The starting design was a 66-residue helical minibinder, modelled against a peptidylprolyl isomerase from Desulfurobacterium.

Target: MMKKLLTALTIITVATTPVMAKSKIIAKVDNVTITQQDLNNLLDSLPTQYDKNDPKVRKELIKFLIDQEILVQEARREGIDKDPKVKKQIENTIKQILATALLNKKIPESKIKVTDKELKAFYEKHKNELKGLDGKPVPFDQIKNFLKAQLIKQKQQQAVEEYINSIKKNHKIEIIGEGK

Starting binder: PMTEVEKIAQEVIKAVPEVFDGGDPRALMEQIESLIARAEEDPLNKNNQKALKTLRALRGIVMLRL

Predicted complex (target, then binder):
């Protein structure tokens, strides 16, 4: 149980924002405050169709924030944050967050453009591999959204590869032992 | 046909009320972890990033109930 609570802290780490116009304190756990902004960040993680003003939901999220803080403080008192296995998990999580944040900054979704012309060309090139149960190519209009998603993913993978290659020259890379 | 991203989004929407209505925490944890793994296969997709934000919050809540 305790080991899985550290995963929930990832949400707080990603929520760096200068928006602190009105941050009401809604709870305290010893000398640590829990604010309206903390609650709003969790509420913003819910799907937009969910009623974020539901008192039941808000109470559950506030309880979660309090319980999480209690457990985090207890974990630190016991030295769990110093356990080598726990430290390694934290380090790996930080690496994942930083790499993703950098790629989102350098390759934002707005840079990934798929035109109808590209979609039709992609379809025509591959339509004989896109056959329905009748052995005929699936009509373009039926599969257009699926093809667009695939082409966006392909372009994202290409952009990531190109970006990584473009910055490799700024780093000294040595492959040793099994990495060869 | 629905994309994998659309399938994940629909399952996340269904999972939220289950968490707040007190669904079985072990079953919910398995479902949430499965959805996280699936969304992490395409982590630069904007909708998967949104789903992961929700799923990680839900995982934290459900974890306290196990």
């Amino acid at each position: 149980m305790m080991k899985k609570l550290l995963t929930a802290l990832t949400i707080i780490t990603v929520a760096t924002t200068p928006v602190m116009a009105k941050s009401k304190i809604i709870a305290k756990v010893d000398n640590v405050t829990i604010t309206q902004q903390d609650l709003n960040n969790l509420l913003d993680s819910l799907p937009t169709q969910y009623d974020k003003n539901d008192p039941k939901v808000r109470k559950e999220l506030i309880k979660f924030l309090i319980d999480q803080e209690i457990l985090v403080q207890e974990a630190r008192r016991e030295g769990i944050d110093k356990d080598p296995k726990v430290k390694k998990q934290i380090e790996n999580t930080i690496k994942q967050i930083l790499a993703t944040a950098l790629l989102n900054k350098k390759i934002p979704e707005s840079k990934i453009k798929v035109t109808d012309k590209e979609l039709k060309a992609f379809y025509e090139k591959h339509k004989n591999e896109l056959k329905g149960l009748d052995g005929k190519p699936v009509p373009f209009d039926q599969i257009k959204n699926f093809l667009k998603a695939q082409l966006i993913k392909q372009k994202q993978q290409q952009a990531v590869e190109e970006y990584i290659n473009s910055i490799k020259k700024n780093h000294k890379i040595e492959i040793i032992g099994e990495g060869k | 046909p629905m994309t994998e991203v659309e399938k994940i989004a629909q399952e996340v929407i269904k999972a939220v009320p289950e968490v707040f209505d007190g669904g079985d925490p072990r079953a919910l944890m398995e479902q949430i972890e499965s959805l996280i793994a699936r969304a992490e296969e395409d982590p630069l997709n904007k909708n998967n990033q949104k789903a992961l934000k929700t799923l990680r919050a839900l995982r934290g809540i459900v974890m306290l109930r196990l």

The binder's first and third helices lay against the target's stretch from S45 to D67, with binder F20 nestled among Y50, V57, E60 and L61. A binder loop placed L44 against the target's L103 and Q156, while the binder's N-terminus rested on F146. All structures and rankings here were computed, so they describe predicted binding rather than measurements.

## Step 1: P17L and D42E

Together, P17L and D42E ranked far lower than the start. Binder P17 had rested on the target's Y50, and binder D42 on K153. The variant could not be placed reliably, leaving it unclear which substitution did the damage.

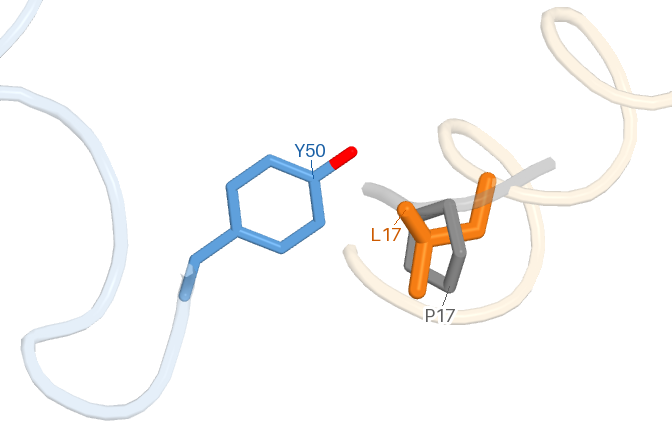
P17L near target Y50, overlaid on the earlier pose, with the old side chain gray, the new one orange and target residues blue. Each close-up shows one of several predicted models, with close polar atoms joined by dashes; only those that persist from model to model count as bonds in the text.

## Step 2: K46N

K46N ranked higher and became the current lead. Lysine, in helix 3, had simply leaned on the target's E109. Asparagine kept that contact and added side-chain and backbone hydrogen bonds, suggesting that a short amide suits this glutamate better than a long, flexible cation.

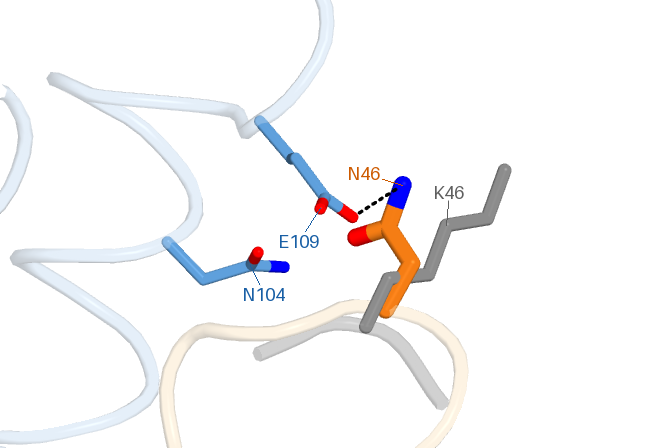
K46N beside target N104 and E109.

## Step 3: R56Y and G60S

Pairing R56Y with G60S left the ranking essentially unchanged, and neither was kept. In helix 3, arginine had grazed the target's I11, while tyrosine found no lasting partner. Serine sat closer against target F64 than glycine had, to no evident benefit.

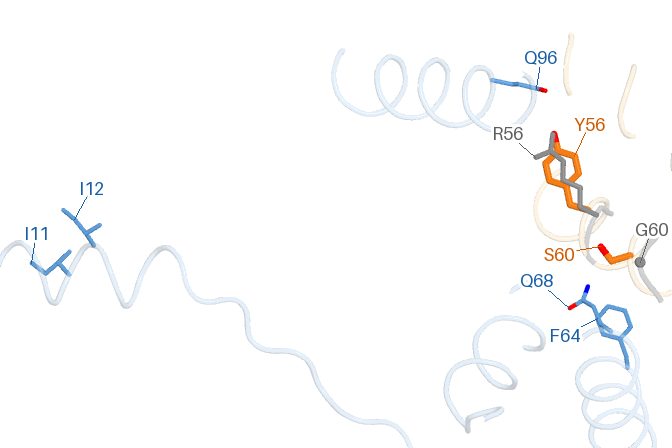
R56Y and G60S with target I11, I12 and F64.

## Step 4: D42N and I61L

The variant carrying D42N and I61L ranked far lower. The binder's neutral N42 left target K153 and only brushed Q156, perhaps for want of a negative charge. Its new leucine still met target F64 and also reached target L61, but binder F20 lost its backbone hydrogen bond to K56. Either substitution could be responsible.

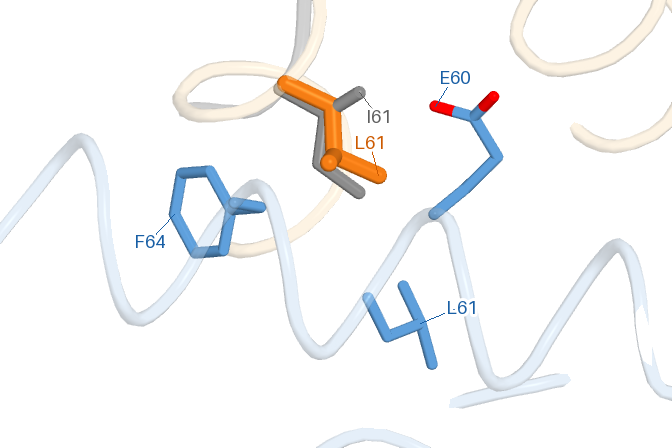
I61L beside target E60, L61 and F64.

## Step 5: L44K and R56L

With L44K and R56L, the ranking fell sharply. No dependable binding arrangement emerged. Binder R56 had been marginal to the interface, whereas L44 had lain against the target's L103, so a charge at that hydrophobic contact is the likelier culprit, though unproven.

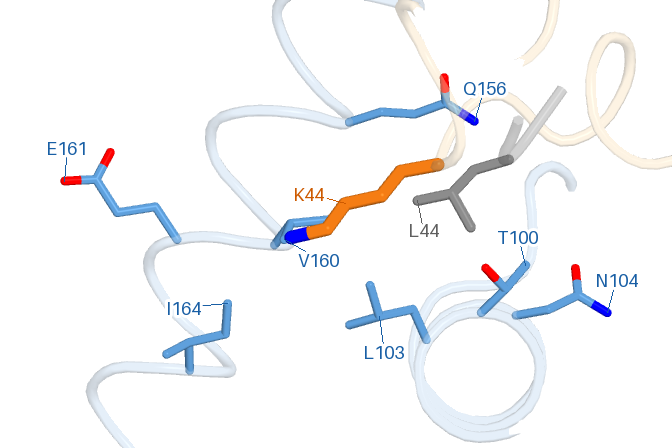
L44K overlaid on the earlier pose, near target L103, N104 and Q156.

## Step 6: L44R

L44R alone also ranked far lower. The binder shifted, and arginine merely skimmed the target's L103, Q156 and nearby residues. A long, charged side chain apparently could not replace leucine's close hydrophobic fit.

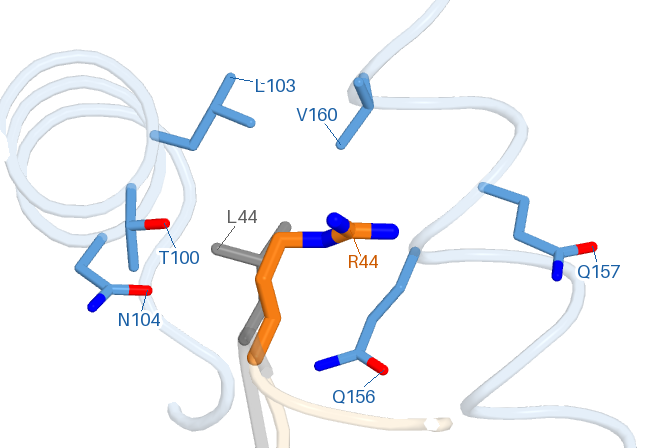
L44R among target L103, N104, Q156 and V160.

## Step 7: R59S and M63F

R59S with M63F ranked well below the current lead. In helix 3, R59 had had no regular partner, while M63 had touched the target's L5. The variant's placement was too uncertain for contacts to explain the drop.

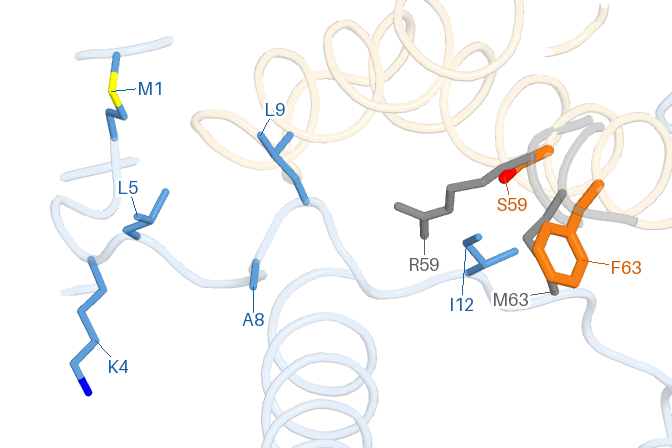
M63F and R59S with target K4, L5, A8 and L9.

## Step 8: P1M

P1M ranked about level and was not adopted. The binder's first residue traded contact with target I143 for contact with F146, one hydrophobic neighbor for another.

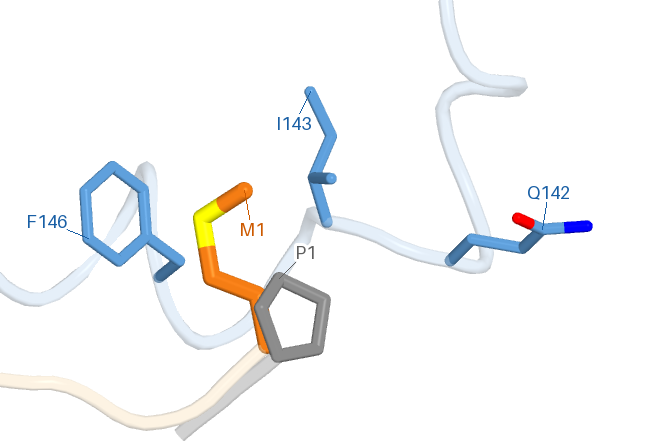
P1M beside target Q142, I143 and F146.

## Step 9: L64R

A much lower ranking followed L64R. The helix 3 leucine had rested against the target's F64, and with arginine there the complex had no trustworthy arrangement. This aromatic surface probably needs a nonpolar partner, despite the acidic D67 nearby.

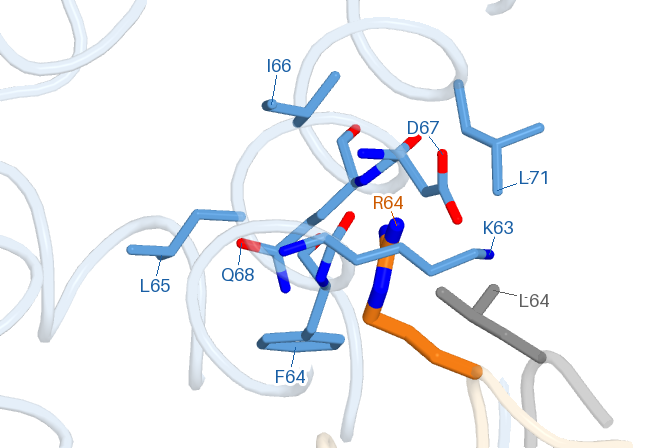
L64R overlaid on the earlier pose, near target F64, D67 and L71.

## Step 10: V5A and R56Y

V5A combined with R56Y ranked higher, and both entered the current lead. Position 5, in helix 1, had no persistent target contact before or after, and tyrosine again gave up arginine's faint touch on target I11. Binder P1 gained contact with F146, but the contacts offer little explanation, and neither substitution can be credited alone.

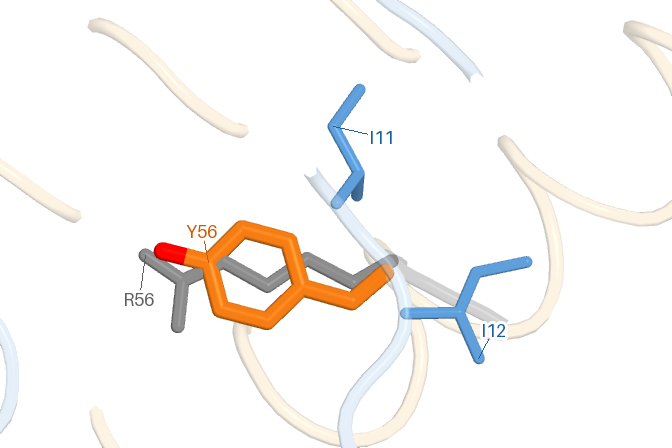
R56Y with target I11 and I12.

## Step 11: V16L and N46K

V16L and N46K together ranked lower. In helix 1, leucine met the target's P47 and Y50 just as valine had, although binder P17 slipped off Y50. Lysine kept the backbone hydrogen bond to target E109 but lost the side-chain one. Given step 2, that reversal plausibly contributed.

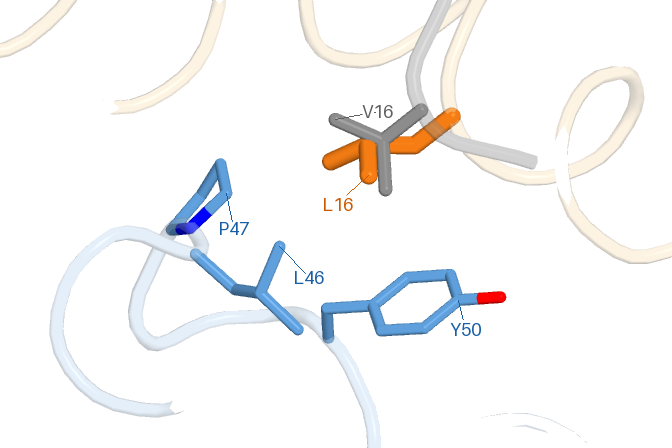
V16L beside target L46, P47 and Y50.

## Step 12: V16L and A57L

Paired with A57L, V16L ranked higher, and both were carried forward. Binder L16 again met P47 and Y50. In helix 3, alanine had hardly reached the target's L42 and S45, whereas leucine settled against its L42, L61 and F64.

Filling that hydrophobic patch is the likeliest source of the gain, although A57L was never tested alone. The improvement came even as binder I13 left P47, P17 left Y50, and F20 lost its backbone hydrogen bond to K56.

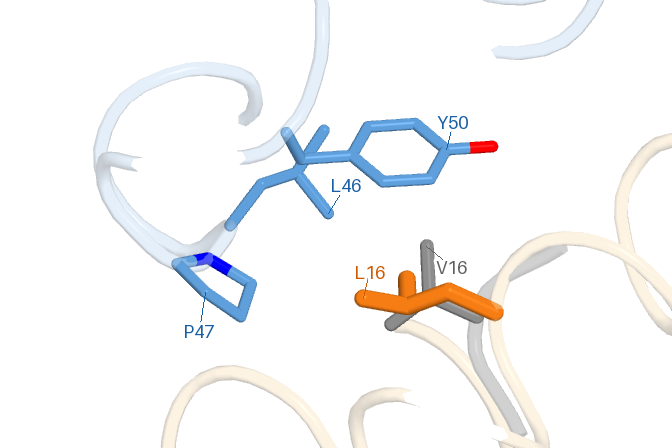
V16L with target L46, P47 and Y50.

## Step 13: D21E and L44P

D21E plus L44P ranked far below the current lead. The longer glutamate in helix 1 lost aspartate's salt bridge to target K56. Proline touched target T100, giving up leucine's contact with L103 and backbone hydrogen bond to Q156.

The binder moved, and its N46 and Q49 lost their side-chain hydrogen bonds to E109 and N104. A new salt bridge from binder D42 to K153 did not compensate.

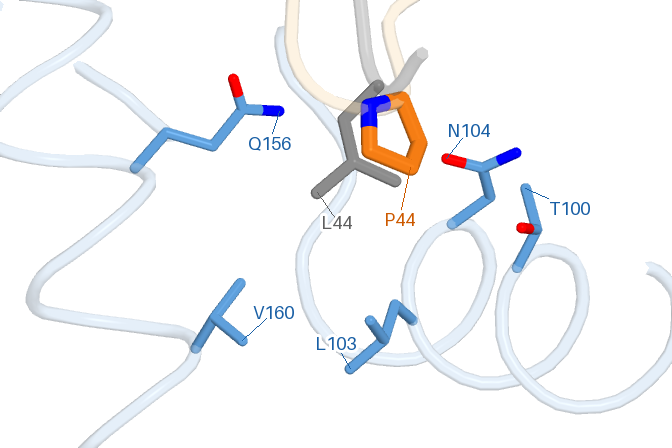
L44P among target T100, L103 and Q156.

## Step 14: L44G

On its own, L44G sent the ranking far lower. Glycine held neither L103 nor Q156 on the target. Binder P1, T3 and D42 also lost their contacts with I143, A149 and K153, suggesting that leucine helps seat this whole end of the binder.

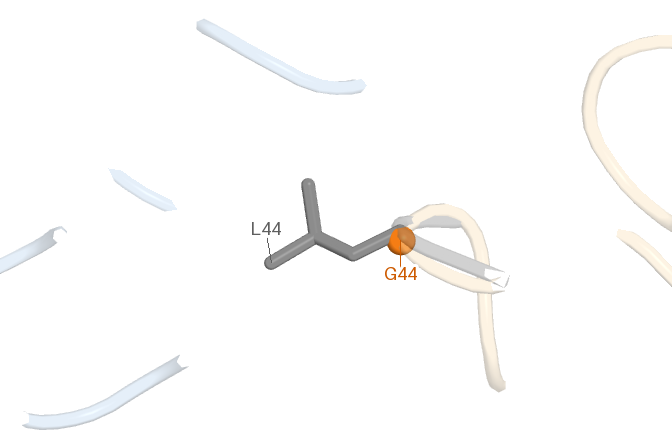
L44G with the old binder overlaid on the new pose, and no target residue close enough to draw.

## Step 15: L44H and R59M

L44H with R59M ranked much lower. Histidine touched target Q156 but lost the backbone hydrogen bond and the L103 contact. Methionine reached the target's K4, and binder Y56 and L57 picked up contacts near the target's N-terminus, while P1 left I143. Those additions apparently could not offset losing the loop's leucine.

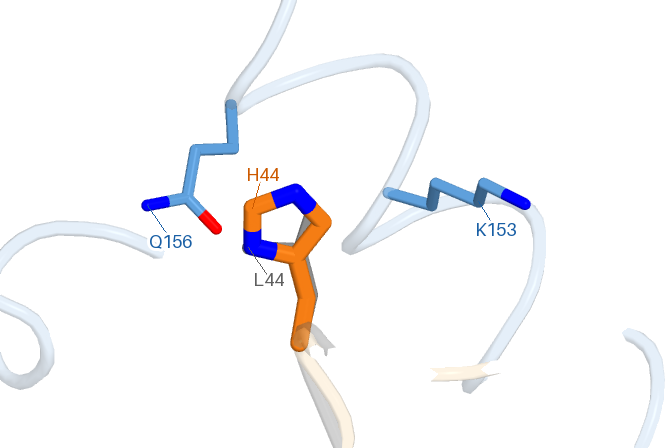
L44H beside target K153 and Q156, with the old binder overlaid on the new pose.

## What the target wants

The best design came from step 12 and carried V5A, V16L, K46N, R56Y and A57L. It ranked far higher than the start, with a confidently predicted interface.

Final binder: PMTEAEKIAQEVIKALPEVFDGGDPRALMEQIESLIARAEEDPLNNNNQKALKTLYLLRGIVMLRL

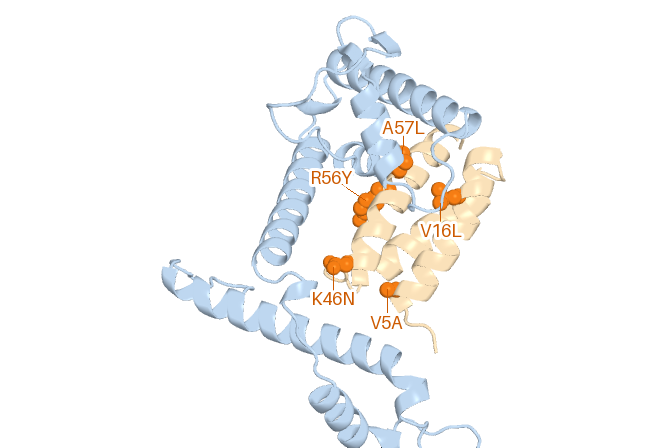
The final complex, with the target pale blue, the binder pale orange and changed side chains as orange spheres.

The predictions favor leucine at binder position 44, against target L103. Every variant that replaced it, whether with a charged, polar, rigid or tiny residue, ranked far lower. They also favor hydrophobic coverage of the target's L42, L61 and F64 by binder L57, I61 and L64, alongside binder L16 and F20 on Y50.

Among polar contacts, asparagine is preferred over lysine at binder position 46, facing E109. The best model also retained salt bridges from binder D21 to K56 and R65 to E60, and a hydrogen bond from Q49 to N104, though none was tested alone. Changes to binder D21 and D42 appeared only in pairs that fared badly, so keeping those aspartates is the cautious choice. Above all, the predictions argue against putting charge at binder positions 44 and 64, or trading their hydrophobic fit for contacts elsewhere.